# Side-chain substitutions in a minibinder against RlfB

The binder covered a surface of helices and loops on RlfB, a protein from the PVC group of bacteria, where aromatic and aliphatic side chains lay among charged ones. All structures and effects on binding described here came from computation, and none was measured.

Target sequence: MDDTPDWLPPLILFTDYRGQWNDYIDAVYDAYCKDFMRCRPQFRGETVHSRYHPAHGNKGATFWHLVSEGKVEEERIPDLRRCERIRWPRPIIENSELTDVKVWEGYRPWRGQLQTRVNFSLFNFSYLVVIAKNSRGYDLLTAYWIEQEHRRRKLKREYEDFWRQKKEGSAS

Starting binder, 79 residues: NEEKIEKRLKKIAKRAGEKAEKGGLSEEEVDIYAKLFAAFSRYKKTKDPKILRRALSKAADILSDKEIRKEIKKVIKEL

Computed backbone of the complex, before any changes:
Amino acid sequence: MDDTPDWLPPLILFTDYRGQWNDYIDAVYDAYCKDFMRCRPQFRGETVHSRYHPAHGNKGATFWHLVSEGKVEEERIPDLRRCERIRWPRPIIENSELTDVKVWEGYRPWRGQLQTRVNFSLFNFSYLVVIAKNSRGYDLLTAYWIEQEHRRRKLKREYEDFWRQKKEGSAS
Amino acid sequence: NEEKIEKRLKKIAKRAGEKAEKGGLSEEEVDIYAKLFAAFSRYKKTKDPKILRRALSKAADILSDKEIRKEIKKVIKEL
Repeated sequence: MDDTPDWLPPLILFTDYRGQWNDYIDAVYDAYCKDFMRCRPQFRGETVHSRYHPAHGNKGATFWHLVSEGKVEEERIPDLRRCERIRWPRPIIENSELTDVKVWEGYRPWRGQLQTRVNFSLFNFSYLVVIAKNSRGYDLLTAYWIEQEHRRRKLKREYEDFWRQKKEGSAS
Repeated sequence: NEEKIEKRLKKIAKRAGEKAEKGGLSEEEVDIYAKLFAAFSRYKKTKDPKILRRALSKAADILSDKEIRKEIKKVIKEL
């Protein structure tokens, strides 16, 4: 029933922490620090960075962005599904070319420019990791589970369009 | 009173943890408790009760444990 690849680490479950949320979130943050702060991932020969400032509760900004859900920043709180999977983005990024990870690029307006984003997905576009290209390599942006089918279908179409265009450009 | 609210939420957390050890919580219930405690952690930092009040109301609506729901309603009144 569980199709999770062997190379993904196990989930960090809140039920193992006896209802102690602060202990749980500290454990999740420690795992994040191991994967992204103490030893930064590499993608295509470049470093994937994460941001500490602005910090809240001695935890960095990228961490809060990774684990939190909500459109309104003032109302964002941690999401359990994201917390459980905090150790998934690093191996997905680093092993994307050697695994079943779907990888494609997209472009988004950001701060008056067109920013290149690299997308990594597993489980038929149900789990997504996104990093953004910049002059120093990449910034880790977000990672989350996608529950809505119409959003998964949109991602699949983006993926297929990207690779179709790339094939056409390289065909001879 | 933040101290009184914290005491009640710690009581809720202990009881939820005891139920989790016995396998007595559904996946939905675990998610609701996690959201409640995350909202409390935010409330302690921001002093803004909006998020916590919303999480408490949702928990009171969904959780099956009558003693927990009673305690949640007390927190809502004290908030």

At the start, binder helix 2 laid Val30, Ala34, Phe37 and Ala38 across a patch formed by target Phe14, Thr15, Trp21, Pro78 and Leu80. Helix 1 reached target Arg18, and helix 3 reached target Glu75. Each step was compared with the best design so far, called the reference.

Step 1. Together, p.Ala34Met, p.Arg42Gln and p.Asp61Lys yielded a binder predicted to grip the target far more firmly than the starting design. On helix 2, Met34 kept alanine's contacts with target Phe14, Trp21 and Leu80 and also reached Pro78 and Asp79. Gln42 gave up arginine's hydrogen bonds to the target backbone, position 61 made no lasting contact either way, and binder Glu27 lost its salt bridge to target Arg81. The long, flexible methionine probably filled the patch better, although this step did not isolate it. All three substitutions were carried forward.

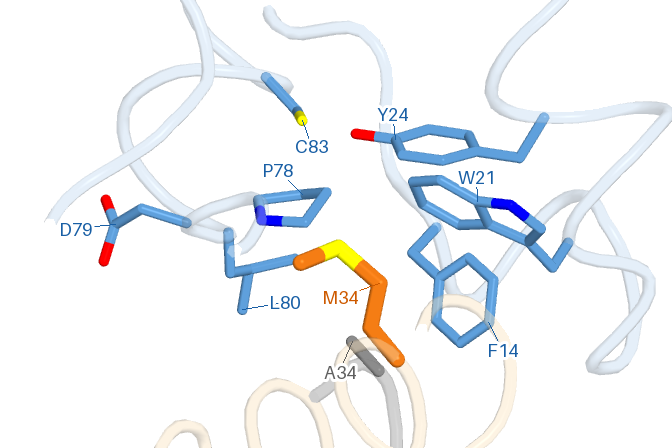
The p.Ala34Met site, with the old side chain gray, the new one orange, and target residues including Phe14, Trp21 and Leu80 blue. Throughout, dashed lines are the polar contacts of just the one model drawn; the text follows the consensus of the predictions, so the two can differ.

Step 2. With p.Asp31Arg in helix 2, the binder was expected to bind far worse than the reference. Asp31 had hydrogen-bonded to the backbone of target Leu80, despite lying near the like-charged Asp79. Arginine still rested against Leu80, but lost that bond and brought its positive charge near target Arg81. Either change could have hurt, and Asp31 stayed.

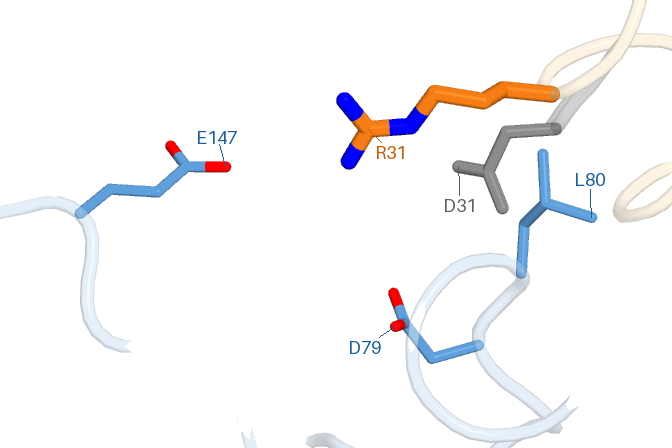
The p.Asp31Arg site with target Asp79, Leu80 and Glu147.

Step 3. Benchmarked against the reference, the p.Ala38Arg variant ranked far lower for predicted binding and was dropped. Both side chains touched target Trp21 and Pro78, but with arginine the binder shifted, losing salt bridges from its Glu21, Lys35 and Lys50 to target Arg18, Glu69 and Glu75, respectively. This suggested too little room for a large residue.

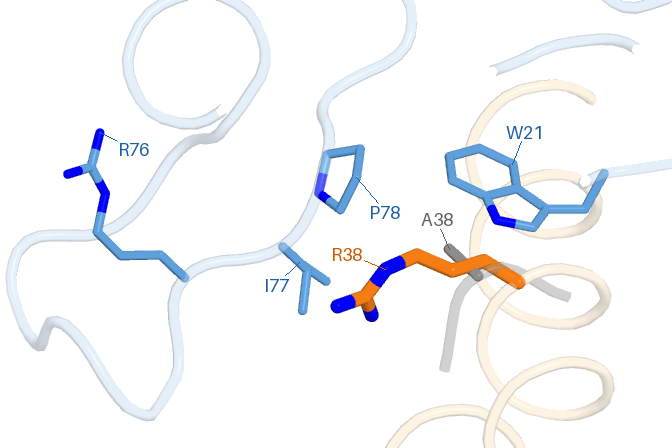
The p.Ala38Arg site with target Trp21, Arg76, Ile77 and Pro78.

Step 4. The substitution p.Val30Leu gave a modelled grip about as firm as that of the reference. Valine had nestled against target Phe14, Thr15 and Leu80. Leucine kept only Thr15, while binder Met34 gained contact with target Tyr24 and Cys83. The losses and gains may have balanced, and Val30 was retained.

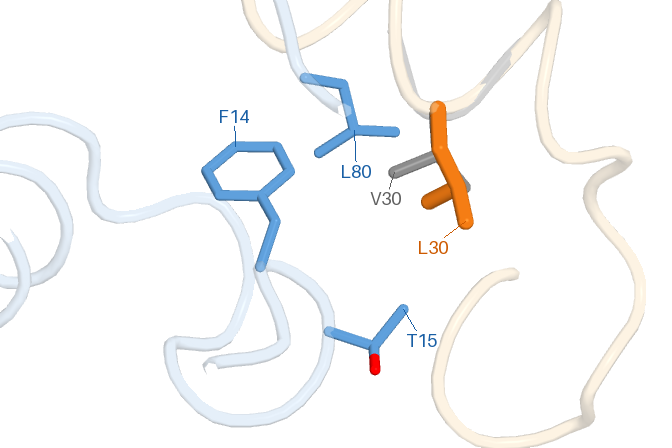
The p.Val30Leu site with target Phe14, Thr15 and Leu80.

Step 5. Carrying p.Ala13Arg, p.Met34Ala and p.Phe40Tyr, the binder was predicted to bind far worse, and it could not be placed reliably on the target. In the reference, Ala13 had only grazed target Arg18 and Gly19, and Phe40 had made no lasting contact. Removing the broad packing of Met34 was a plausible cause, but the effects could not be separated. None of the three was kept.

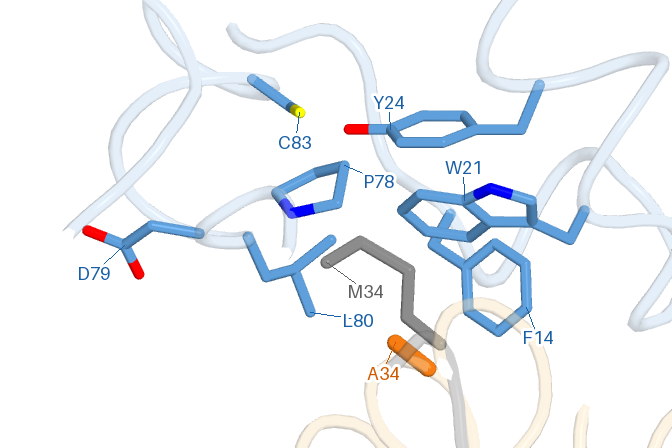
The p.Met34Ala site with target residues including Phe14, Trp21, Pro78 and Leu80.

Step 6. The p.Lys50Arg variant ranked about level with the reference for computed binding. Lys50, on helix 3, had formed a salt bridge with target Glu75, whereas arginine found no steady partner. Elsewhere, binder Glu27 settled against target Arg81. The bridge seemed to contribute little, as is common for ion pairs exposed to water. Lys50 remained.

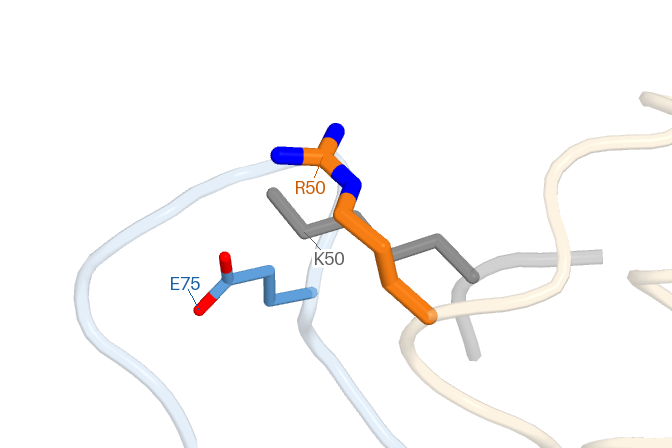
The p.Lys50Arg site with target Glu75.

Step 7. Introducing p.Ala38Ile produced a binder predicted to hold the target far less firmly, so alanine stayed. Isoleucine met the same target residues, Trp21 and Pro78, and the contacts alone did not explain the drop. Since a charged and a hydrophobic replacement had both fared badly here, size was the likeliest shared problem.

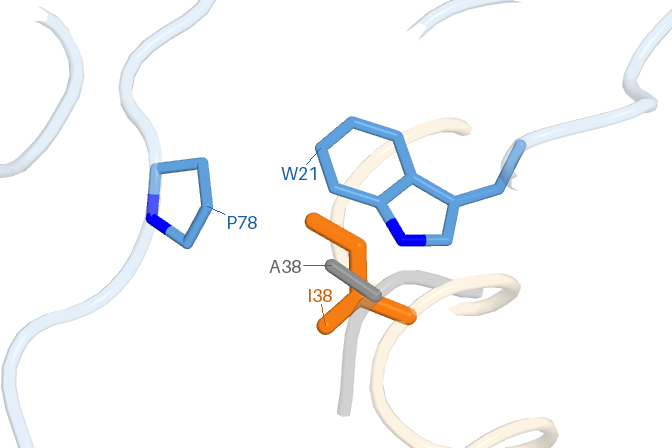
The p.Ala38Ile site with target Trp21 and Pro78.

Step 8. With p.Glu27Lys in helix 2, expected binding was about the same as for the reference. Glutamate had sat near the like-charged target Glu84, while lysine formed a salt bridge with it and leaned on target Leu80. Binder Asp31, however, now lay near another acid, target Glu69, which may have offset the better pairing. The substitution was not adopted.

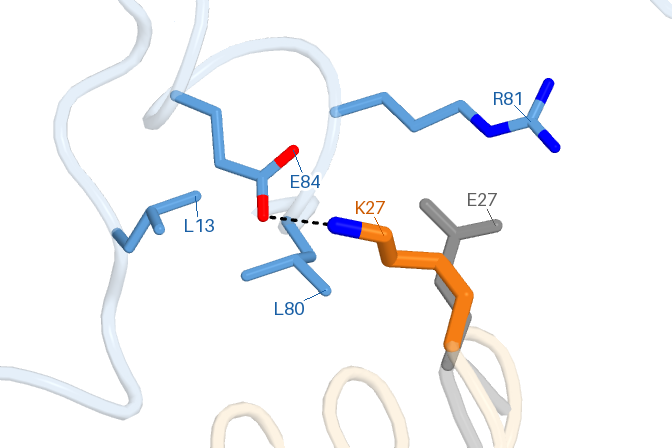
The p.Glu27Lys site with target Leu13, Leu80, Arg81 and Glu84.

Step 9. Set against the reference, p.Asp31Ile ranked far lower for predicted binding and was discarded. Isoleucine touched target Leu80, but its side chain could not hydrogen-bond to the backbone there. Binder Val30 also lost contact with Leu80, and Met34 with target Pro78. Isoleucine and arginine had both removed aspartate's hydrogen bond, which pointed to that bond as worth keeping even beside a like charge.

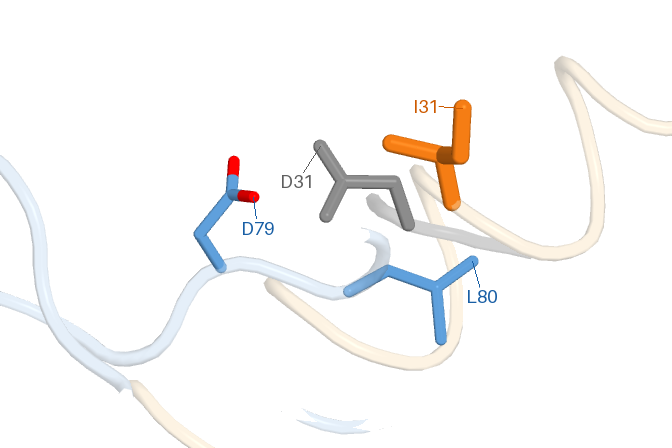
The p.Asp31Ile site with target Asp79 and Leu80.

Step 10. Combining p.Glu27Leu, p.Asp31Ser and p.Met34Ala gave a far weaker computed grip, with no dependable binding arrangement. Leucine removed the negative charge near target Glu84, but the other substitutions shortened side chains that had bonded to target Leu80 and covered the hydrophobic patch. No single one could be blamed, and the reference stood.

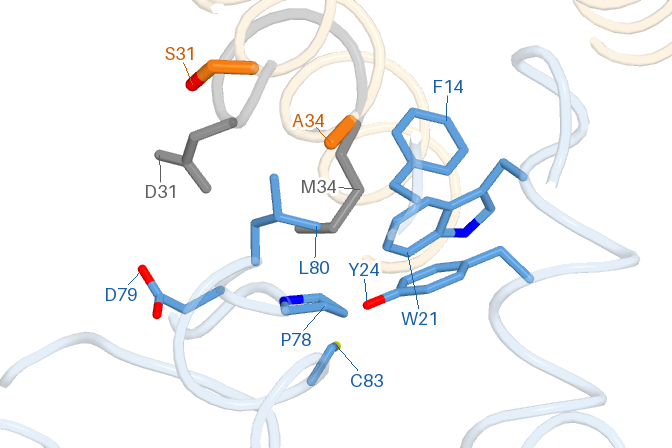
The p.Met34Ala and p.Asp31Ser sites with target residues including Phe14, Trp21, Asp79 and Leu80.

Step 11. With p.Glu21Trp, p.Glu27Phe and p.Lys50Gln in place, the binder was predicted to bind far worse, and its position became uncertain. The set removed the charges that had paired binder Glu21 with target Arg18 and binder Lys50 with target Glu75, and it added bulky rings. Earlier tolerance at positions 27 and 50 cast some suspicion on Trp21 in binder helix 1, without proving it responsible. All three were dropped.

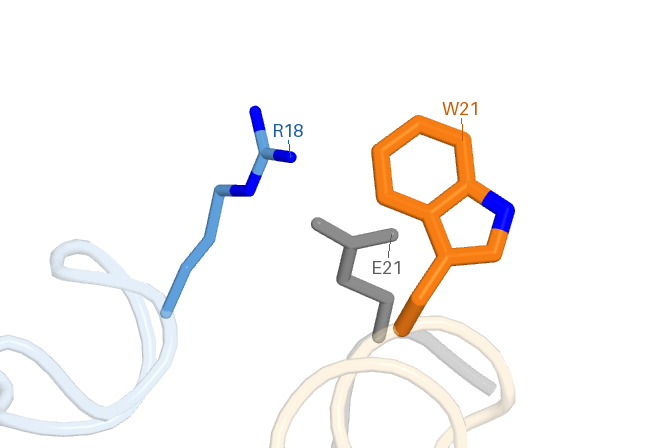
The p.Glu21Trp site with target Arg18, the variant overlaid on the earlier design's pose.

Step 12. Compared with the reference, the p.Val30Asn variant ranked far lower for modelled binding and was set aside. Asparagine only brushed target Phe14, Thr15 and Leu80, where valine had packed. Because leucine had been tolerated, the position appeared to need a nonpolar side chain. An amide is costly to take out of water unless it finds hydrogen-bond partners.

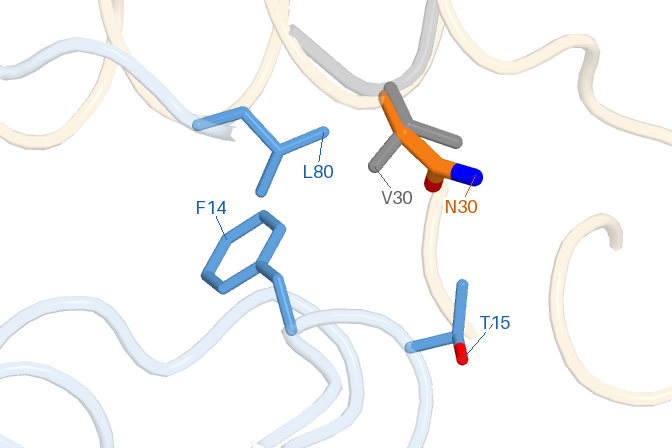
The p.Val30Asn site with target Phe14, Thr15 and Leu80.

Step 13. The set p.Asp31Phe, p.Tyr33Trp and p.Met34Glu yielded a binder expected to grip far less firmly, and no trustworthy complex emerged. It removed the hydrogen-bonding group of Asp31, enlarged a binder residue that had only skimmed target Phe14, and put a charge where methionine had met mostly nonpolar surface. Any of these could have contributed, and none was retained.

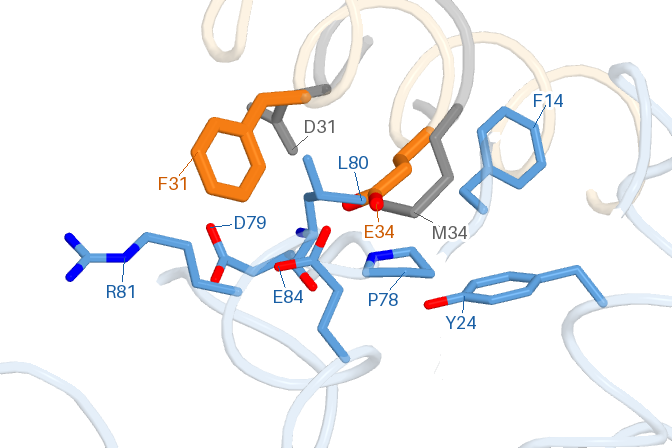
The p.Met34Glu and p.Asp31Phe sites, overlaid on the earlier design's pose, with target residues including Phe14, Asp79 and Leu80.

Step 14. With p.Glu18Asp in helix 1, the binder was predicted to bind better than the reference. Glutamate had made no lasting target contact, but aspartate formed a salt bridge with target Arg18, already a partner of binder Glu21. The shorter side chain presumably held the same charge in a more useful place. This variant became the reference.

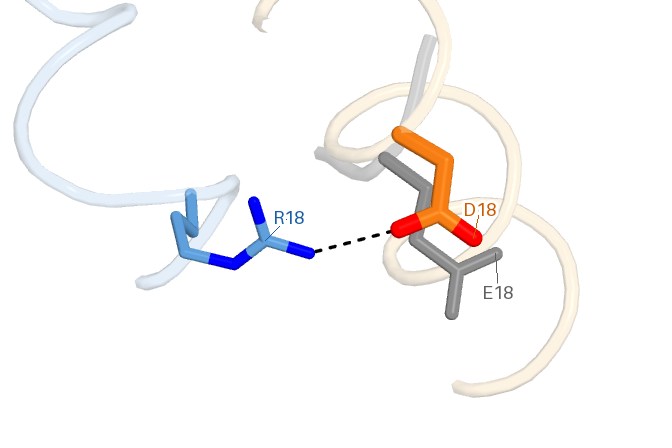
The binder's p.Glu18Asp site with target Arg18.

Step 15. Against the new reference, p.Met34Gln ranked far lower for computed binding and left the binder without a reliable placement. Glutamine is about as long as methionine but ends in a polar amide. This lone substitution therefore suggested that target Phe14, Trp21, Pro78 and Leu80 called for a hydrophobic partner, and that reach alone was not enough. Met34 stayed.

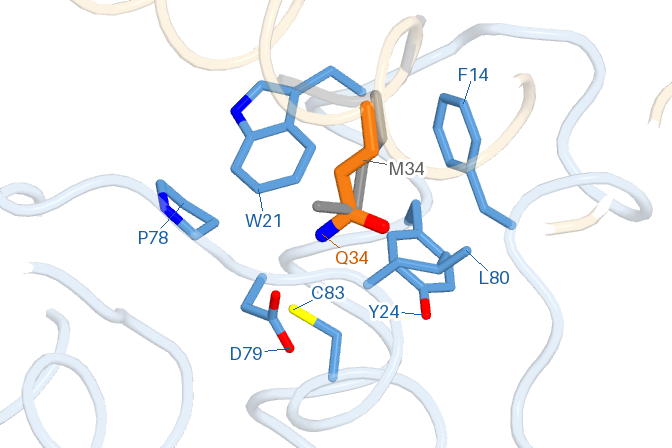
The p.Met34Gln site, overlaid on the earlier design's pose, with target residues including Phe14, Trp21, Pro78 and Leu80.

Step 16. On its own, p.Ala13Arg gave a firmer predicted grip than the reference and was carried forward. Where alanine on helix 1 had scarcely reached the target, arginine lay against target Gly19 and Gln20, apparently helping through its length, since it formed no salt bridge. Binder Ser41 gained a hydrogen bond to target Asn22 and binder Glu27 met target Arg81, while binder Ala38 lost touch with target Pro78. The same substitution had been part of step 5, showing how a combination can hide a useful change.

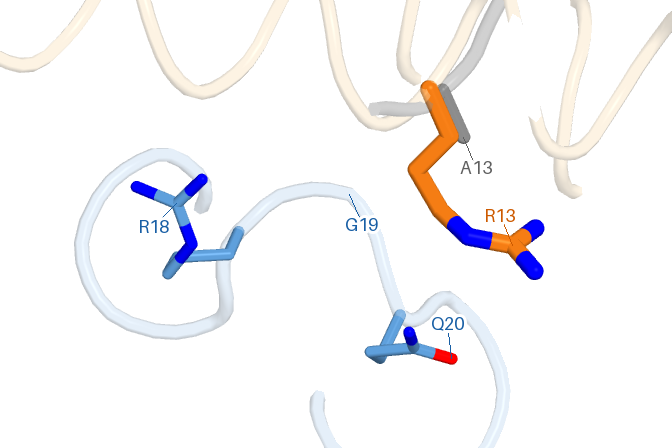
The p.Ala13Arg site with target Arg18, Gly19 and Gln20.

Step 17. With p.Ala20Met in helix 1, the binder was expected to bind far worse, and it had no well-defined position on the target. Alanine had sat against target Thr15, probably in a space too tight for methionine. Ala20 was kept.

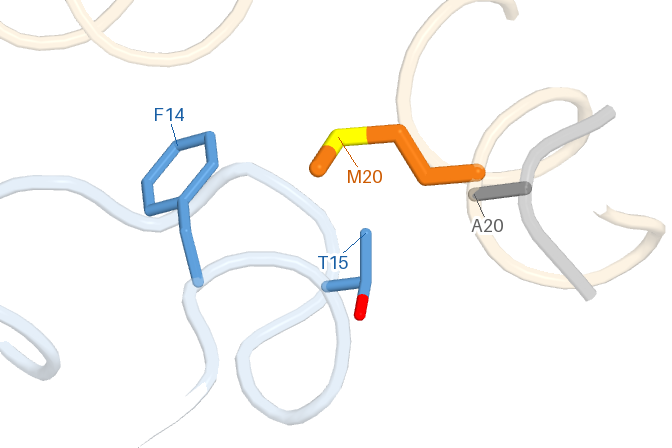
The p.Ala20Met site, overlaid on the earlier design's pose, with target Phe14 and Thr15.

The best design overall came from step 16 and ranked far above the start for predicted binding. It carried p.Ala13Arg, p.Glu18Asp, p.Ala34Met, p.Arg42Gln and p.Asp61Lys, and its interface was modelled with confidence.

Final sequence: NEEKIEKRLKKIRKRAGDKAEKGGLSEEEVDIYMKLFAAFSQYKKTKDPKILRRALSKAAKILSDKEIRKEIKKVIKEL

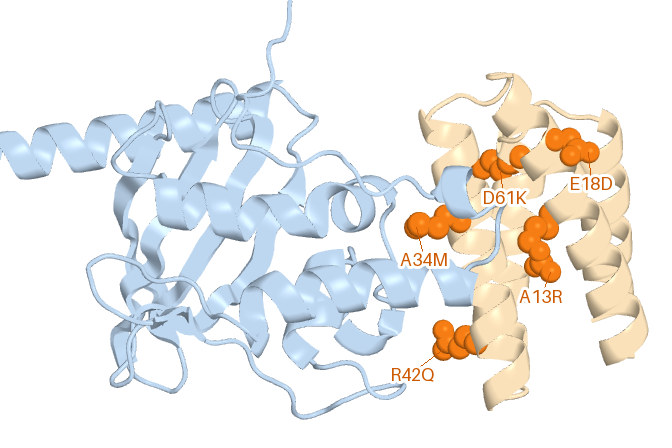
The whole final complex, with the target pale blue, the binder pale orange, and side chains that differ from the start as orange spheres.

Taken together, the predictions favored a binder whose helix 2 covered target Phe14, Trp21 and Leu80 with nonpolar side chains: methionine at position 34 and valine or leucine at 30, alongside Phe37, which was never varied. They favored aspartate at 31, probably for its hydrogen bond to the target backbone. Binder Lys35, also unvaried, paired with target Glu69 and Asp79. On helix 1, they favored Arg13 against the target's Gly19 and Gln20, and Asp18 joining Glu21 at target Arg18.

The single substitutions at binder positions 27 and 50 made little predicted difference, even when a salt bridge was gained or lost. What the predictions disfavored was a polar side chain at binder position 30 or 34, the loss of Asp31, and added bulk in place of the alanines at 20 and 38.